# Mutating a minibinder against a MarR family regulator

The target is a DNA-binding MarR family transcriptional regulator from Mesorhizobium: MATSTEVLQTKTEDLLIGALLRVPAQAIQRRLIKELNAAGFDELRLPHMAVLQFPGPDGARPGTIAERAGMSKQAINQLLSSLEGYGYLVRSDIPGEGSARVVRSTERGHAAFWKMVDILHDIEEEWRAELGPERFAQLKALLFVVWDSPLAR

The starting binder has 83 residues: HEPSPAVKELRDIIETYQSFGKHYIKEKLKTLKSKKAKKAFKKAQKRAEELEKAYEENKDDKNALAAIASGLSALLYAIHKIQ

The predicted pose of the binder on its target:
Amino acid sequence: MATSTEVLQTKTEDLLIGALLRVPAQAIQRRLIKELNAAGFDELRLPHMAVLQFPGPDGARPGTIAERAGMSKQAINQLLSSLEGYGYLVRSDIPGEGSARVVRSTERGHAAFWKMVDILHDIEEEWRAELGPERFAQLKALLFVVWDSPLAR
Amino acid sequence: HEPSPAVKELRDIIETYQSFGKHYIKEKLKTLKSKKAKKAFKKAQKRAEELEKAYEENKDDKNALAAIASGLSALLYAIHKIQ
């Protein structure tokens, strides 16, 4: 009782679920940005990661991107303008719609996306090696349950 | 009846992978020169069609959608590695 309870009480203050989720997620994001920058995508910062994947080669309207990213239209427009200025995105006319435009990924945008996928796969393999395949699979399964629950709303 | 937030997010992920995958597959095909690479590409293309069918048949099943999303991710990564 005393030893186990004392350890749990001490670690509970330092290991609340919010910190347990936030710290590893931030480490993944920092590594992703660092390696993208090293690969030649040196304009990319953390806020850009929230948006870069959504436009696709077929394009998406800014309002659709905002909805998917869970961001305001104002915040999305600022990010889209920056990414367009860096050459990751381009605005494209919708045929027959005059003033209506979509945002599409450029070839540089595609390259950045695929580099991100490469880095994320490397991270997956490292976590699998560190935790072991069964424990890593169990962690992901538990996170998936939470992801599909009122807790993630 | 509205799909759950997880079902909506999984559909969004799958459709994003399909969009980027369709473009990437088209561009990758232009670079393939060996018979071995073209054979691997054709096998991957057939698998992509199987996953597309599975998606159309399982749009409301979160566990099926998660498996489809995982399969698409693995497939696109494998195509990316073809030399």

The binder's first and third helices face a site that includes the target's aromatic Phe113, Trp114, Phe144 and Trp147, a loop around Pro57, and charged Arg68, Asp118 and Asp148. All structures and outcomes here are computed, not measured.

Each step mutates the running best and is compared with it; only improvements carry forward. Mutated residues are the binder's, and those they touch are the target's.

## Step 1

Q: Leu10 contacts Phe144 and Trp147, Ser19 grazes the Pro57 loop, and Tyr24 meets Trp114. Can I order Leu10Trp, Ser19Gln and Tyr24Gln without worrying about losing binding?

A: Yes, predicted binding holds steady. Trp10 keeps both partners, while Gln19 and Gln24 hydrogen-bond to Asp58's backbone and Trp114. Losses elsewhere may offset this.

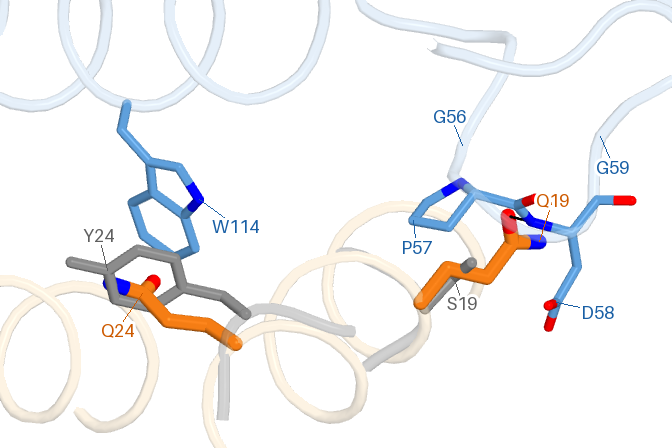
Ser19Gln and Tyr24Gln near Pro57, Asp58 and Trp114, with old side chains gray, new ones orange and target residues blue. Here and below, any dashes link polar atoms that lie close in one sampled model; the discussion ignores those that don't recur across predictions.

## Step 2

Q: Phe20 nestles among Gln53, Gly56, Ser105, His110 and Phe113. What's the binding outcome of Phe20Ile with Leu10Tyr?

A: No meaningful shift is predicted. Ile20 reaches only Phe113 and Trp114, and Tyr10 only Trp147. New packing from the third helix may compensate.

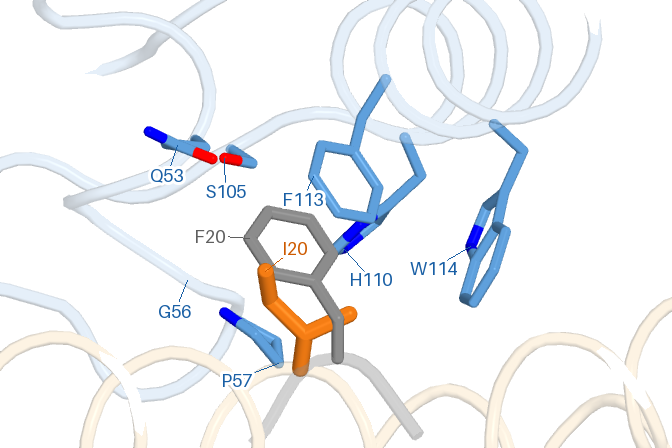
Phe20Ile near His110, Phe113 and Trp114.

## Step 3

Q: Thr16 just brushes Gln53. If we make Thr16Met, do we lose affinity?

A: No, predicted affinity is kept. The longer methionine reaches Gln53 and Phe113, apparently to little benefit.

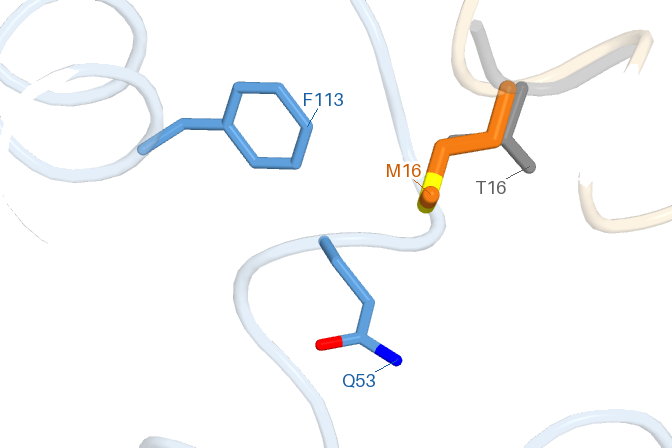
Thr16Met beside Gln53 and Phe113.

## Step 4

Q: Lys62, in the third helix, lies against Phe144 and salt-bridges Asp148. Can I order Lys62Met without risking binding?

A: Yes, predicted binding improves greatly, making this the running best. Met62 gives up the salt bridge but touches Trp147 as well as Phe144 and Asp148. This aromatic patch probably prefers an uncharged, hydrophobic partner.

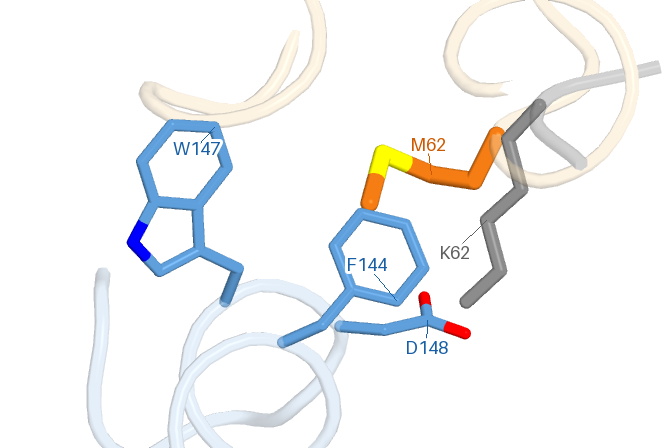
Lys62Met beside Phe144, Trp147 and Asp148.

## Step 5

Q: Tyr17, in the first helix, now rests on Val117. What's the binding outcome of Tyr17Gln?

A: A large predicted reduction. The binder can no longer be placed reliably, so its contacts are unknown. The ring may support the interface or the binder's own fold.

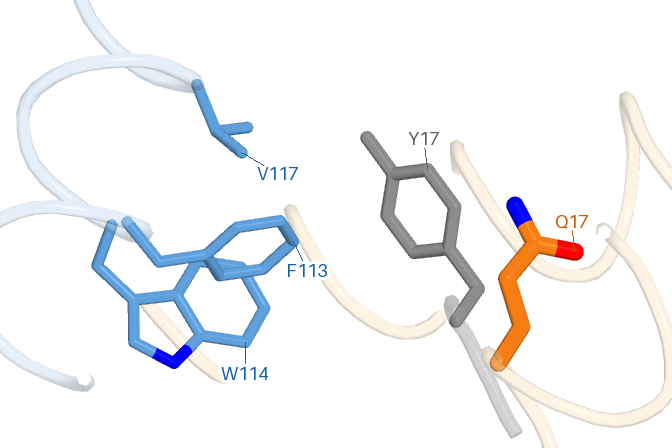
Tyr17Gln near Phe113, Trp114 and Val117.

## Step 6

Q: Ala6 touches Trp147, Tyr24 touches Trp114, and Tyr77 touches Val117 and His121. If we make Ala6Met, Tyr24Phe and Tyr77Trp, do we lose affinity?

A: Yes, predicted affinity falls sharply. All three keep their partners, Met6 adds Asp148, and Trp77 hydrogen-bonds to Asp118. Binder Pro5 and Lys8 lose their contacts, so the added bulk may shift the first helix.

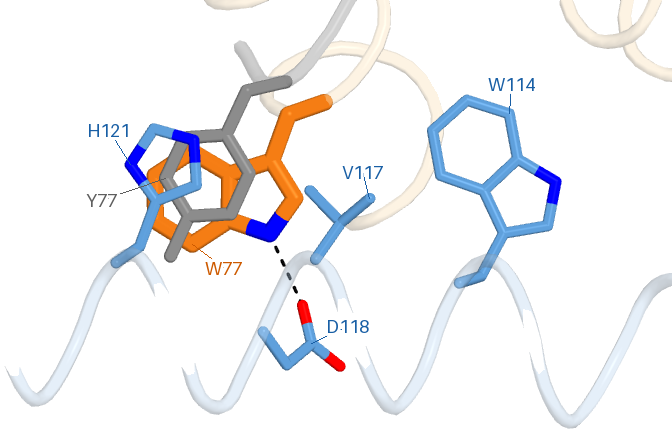
Tyr77Trp near Val117, Asp118 and His121.

## Step 7

Q: Ala6 sits against Trp147, and Glu15 salt-bridges Arg68. Can I safely order Ala6Leu with Glu15Ala?

A: No, binding likely drops steeply, and the modelled placement is unreliable. Crowding at position 6 or the missing charge could be responsible.

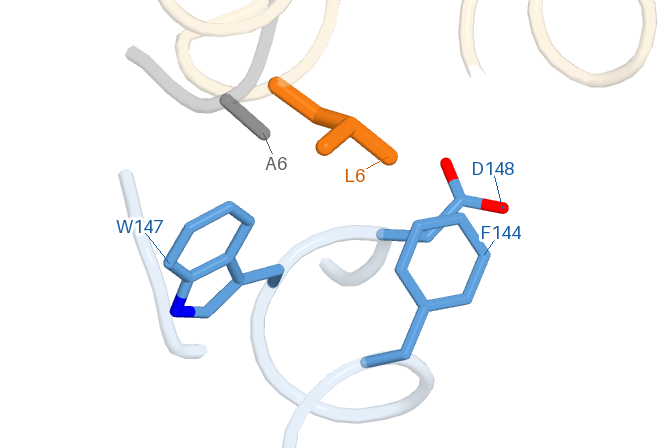
Ala6Leu near Phe144, Trp147 and Asp148.

## Step 8

Q: Phe20 now touches Trp114 too, while His80 meets Trp114 and hydrogen-bonds to Asp118. What's the binding outcome of Phe20Trp with His80Arg?

A: A predicted improvement, and both mutations join the running best. Trp20 adds Pro57 and hydrogen-bonds to Gln53's backbone, which phenylalanine's ring cannot do. Arg80 stays on Trp114 and salt-bridges Asp118. Either or both could explain the gain.

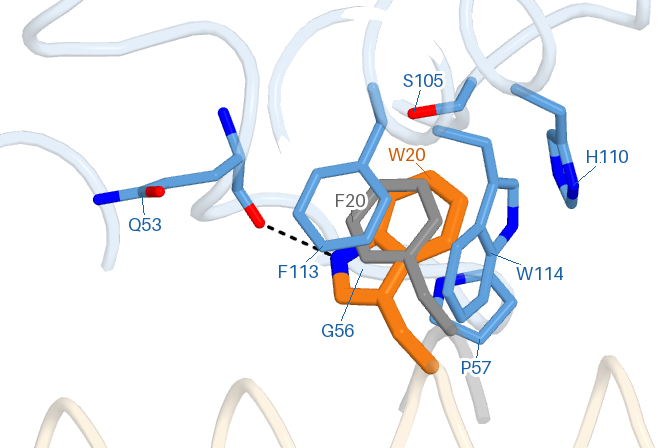
Phe20Trp among Gln53, Pro57, His110 and Trp114.

## Step 9

Q: Asp12 salt-bridges Arg68, Met62 covers Phe144, Trp147 and Asp148, and Ala66 touches Phe144. If we make Asp12Asn, Met62Tyr and Ala66Gly, do we lose affinity?

A: No, we gain predicted affinity, and all three enter the running best. Asn12 hydrogen-bonds to Arg68's backbone. Tyr62 leaves Trp147 but hydrogen-bonds to Phe144's backbone, while Gly66 hardly reaches Phe144, perhaps making room for tyrosine. Their separate contributions are unknown.

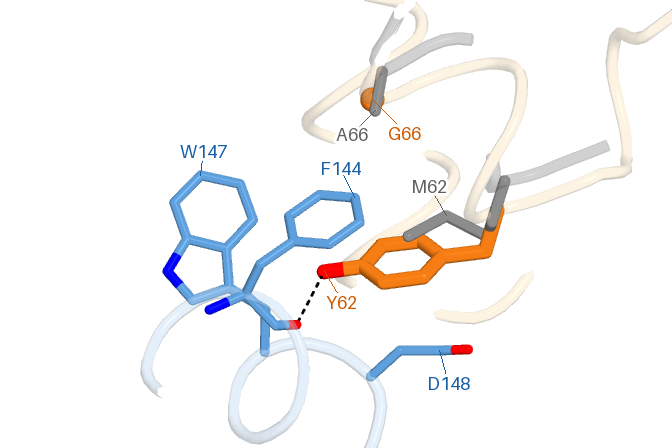
Met62Tyr and Ala66Gly near Phe144, Trp147 and Asp148.

## Step 10

Q: Val7 has no consistent target contact, His23 touches Pro57, and Tyr77 touches His121. Can I order Val7Thr, His23Tyr and Tyr77Phe without losing binding?

A: Yes, binding is expected to hold. Thr7 also lacks a steady partner, Tyr23 adds His110, and Phe77 adds Val117. Swapping one ring for another probably preserves what matters.

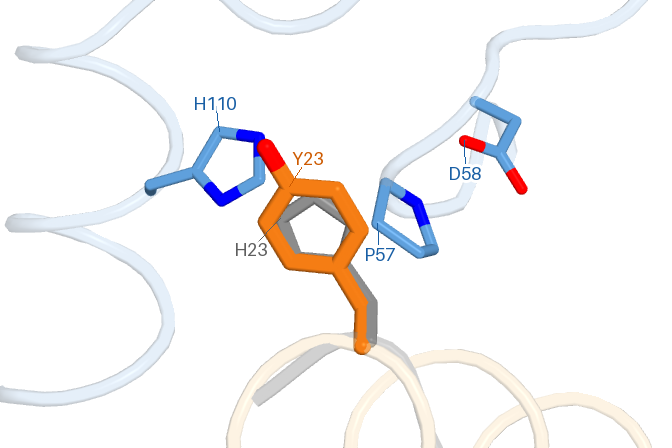
His23Tyr near Pro57, Asp58 and His110.

## Step 11

Q: Trp20 and Tyr62 hydrogen-bond to the backbones of Gln53 and Phe144, respectively. What's the binding outcome of Trp20Tyr with Tyr62Phe?

A: A predicted reduction. Tyr20 bonds to Ser105 instead, and Phe62 gains Trp147 but lacks the hydroxyl. Both backbone bonds vanish, a plausible cause since both rings still pack.

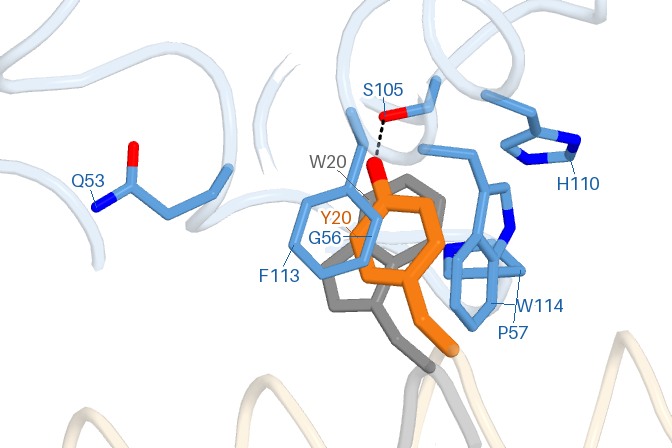
Trp20Tyr near Gln53, Ser105 and Phe113.

## Step 12

Q: Tyr17 now only skims Gln53, and Gly21 skims Trp114. If we make Tyr17Leu and Gly21Met, do we lose affinity?

A: Yes, predicted affinity falls. Leu17 has no steady partner, and Met21 still hardly reaches Trp114. The contacts don't explain the drop; packing within the binder might.

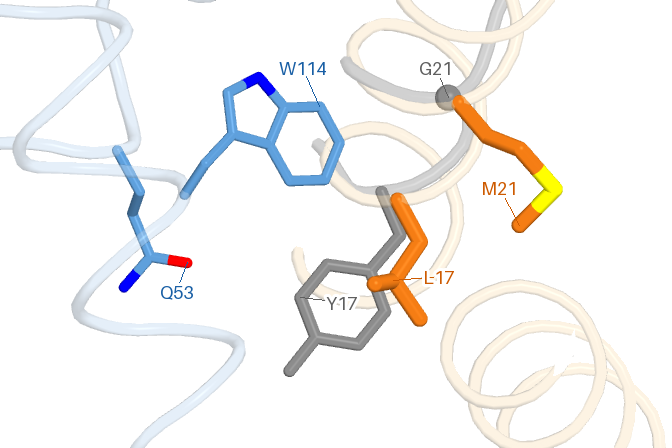
Gly21Met and Tyr17Leu near Gln53 and Trp114.

## Step 13

Q: Tyr77 leans on His121. Can I order Tyr77Phe alone without weakening binding?

A: Yes, modelled binding stays level. Phe77 keeps that contact, suggesting the hydroxyl is dispensable.

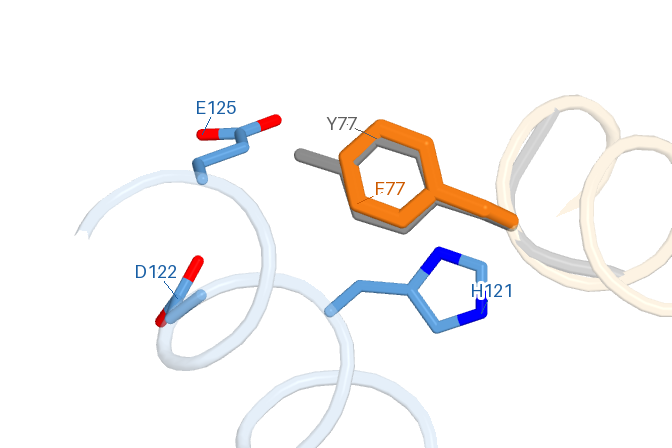
Tyr77Phe near His121, Asp122 and Glu125.

## Step 14

Q: Asn12 and Tyr62 bond to the target's backbone, and Thr16 touches Gln53. What's the binding outcome of Asn12Asp, Thr16Ile and Tyr62Lys?

A: A reduction is predicted. Asp12 barely reaches Arg68, Ile16 moves to Phe54 and Arg68, and Lys62 touches Phe144 and Asp148 without a salt bridge. Losing both backbone bonds may be the cost.

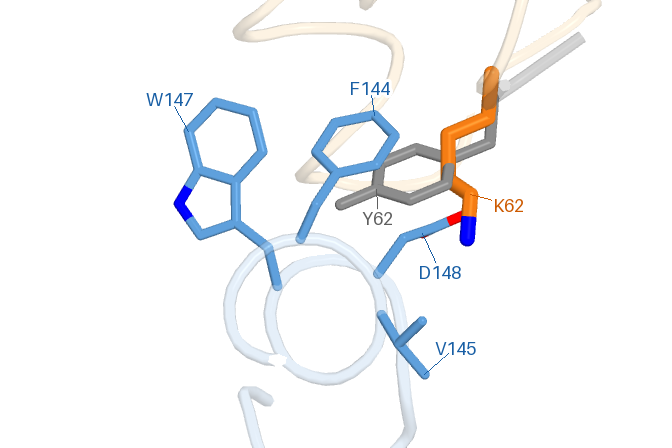
Tyr62Lys near Phe144, Trp147 and Asp148.

## Step 15

Q: His23 contacts Pro57, and Ile79 grazes Trp114. If we make His23Tyr and Ile79Pro, do we lose affinity?

A: Yes, predicted affinity drops heavily. Tyr23 adds His110, as in the neutral step 10, so suspicion falls on Pro79, which has no steady partner. Proline lacks a backbone NH and may distort the third helix; binder Leu76 also loses Val117.

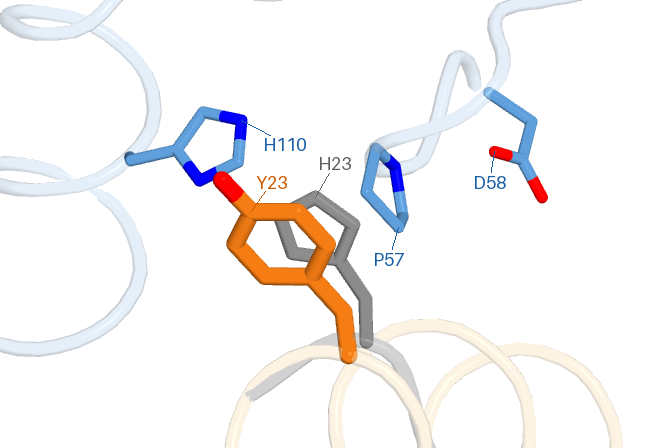
His23Tyr beside Pro57 and His110.

## Step 16

Q: Asn12 holds Arg68, Trp20 spans the pocket from Gln53 to Trp114, and Tyr77 meets His121. Can I safely order Asn12Asp, Trp20Val and Tyr77Gln?

A: No, predicted binding is far weaker, with no dependable placement. Valine may underfill the pocket, but isoleucine was tolerated in step 2, so the other mutations may share the blame.

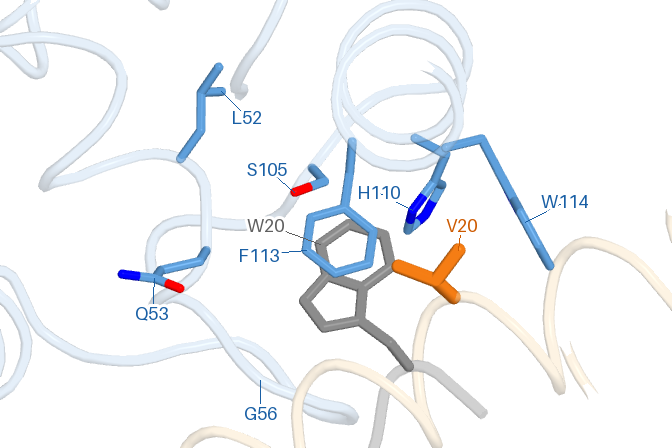
Trp20Val near Gln53, His110, Phe113 and Trp114.

## Step 17

Q: Tyr17 brushes Gln53, while Tyr62 contacts Phe144 and Asp148. What's the binding outcome of Tyr17Leu with Tyr62Arg?

A: Predicted binding weakens. Arg62 salt-bridges Asp148 but abandons Phe144, probably a poor trade given step 4. Leu17, again without a steady partner, may contribute too.

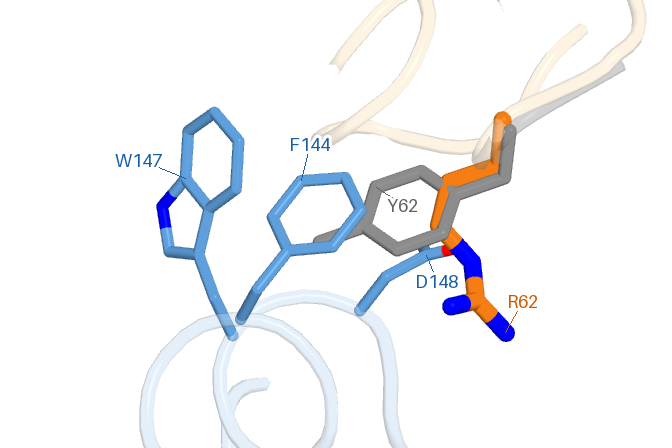
Tyr62Arg near Phe144, Trp147 and Asp148.

## Step 18

Q: Asn12 bonds to Arg68's backbone, and Tyr24 lies on Trp114. If we make Asn12Asp and Tyr24Arg, do we lose affinity?

A: Yes, computed affinity falls a long way. Both keep their partners, but Asp12 loses the hydrogen bond. Arg24's charge may also suit this spot poorly, since neutral glutamine was tolerated in step 1.

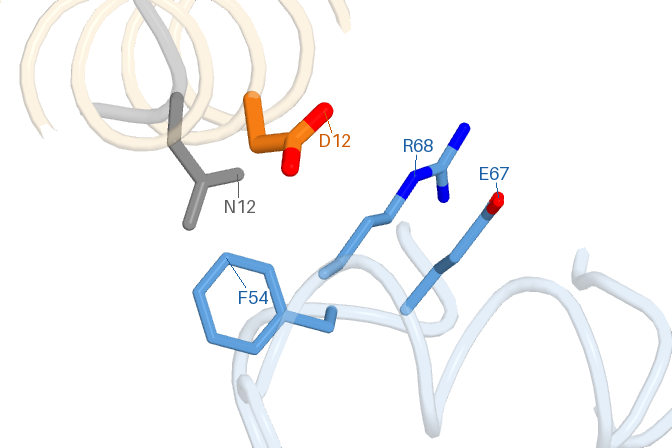
Asn12Asp near Phe54, Glu67 and Arg68.

## Step 19

Q: Ala6 fits against Trp147 and Asp148, and Ser19 against Pro57. Can I order Ala6Phe and Ser19Ile without sacrificing binding?

A: No, predicted binding declines. Ile19 stays on Pro57, while Phe6 keeps Trp147 but swaps Asp148 for Ala152. Space at position 6 may be tight, though it is never enlarged alone.

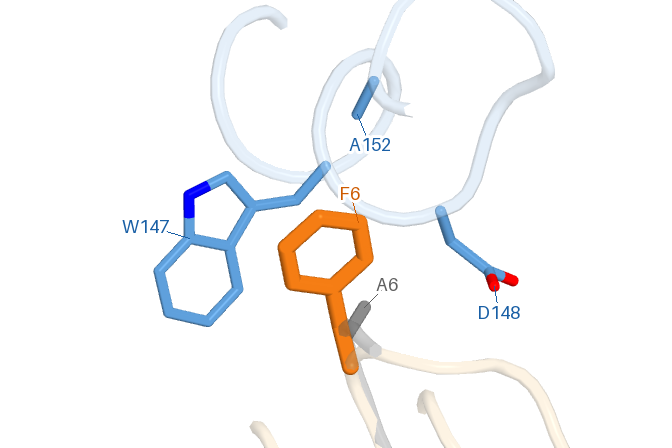
Ala6Phe near Trp147, Asp148 and Ala152.

## What this target wants

The overall best comes from step 9: HEPSPAVKELRNIIETYQSWGKHYIKEKLKTLKSKKAKKAFKKAQKRAEELEKAYEENKDDYNALGAIASGLSALLYAIRKIQ

It carries Asp12Asn, Phe20Trp, Lys62Tyr, Ala66Gly and His80Arg. Its interface is confidently modelled, and its predicted binding far exceeds the start's.

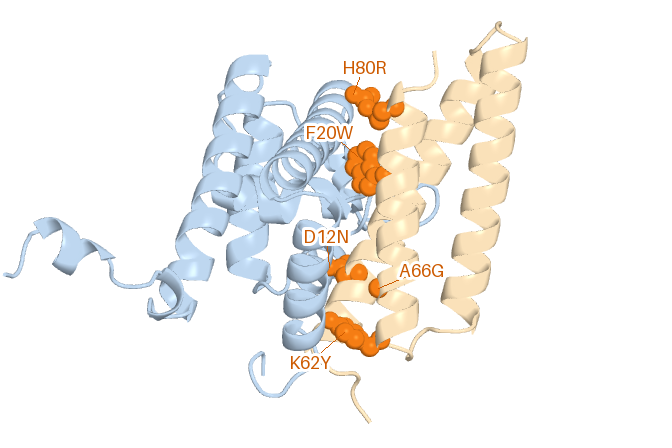
The final complex, with the target pale blue, the binder pale orange and side chains differing from the start as orange spheres.

The predictions favor an uncharged, hydrophobic side chain at binder position 62, against target Phe144. Methionine gives the only isolated gain, and tyrosine, alongside Gly66, adds a backbone hydrogen bond. They also favor Trp20 in the pocket between target Gln53 and Trp114, Asn12 at Arg68's backbone, and Arg80 opposite Asp118, although each arrives with other mutations. Binder Leu10, Tyr24 and Leu76 supply further packing on the target's aromatic rings, and position 77 accepts tyrosine or phenylalanine.

The predictions argue for keeping binder Tyr17 despite its sparse contacts, and against a positive charge at 62. With less certainty, they discourage bulk at 6, arginine at 24, proline at 79 and a return to aspartate at 12.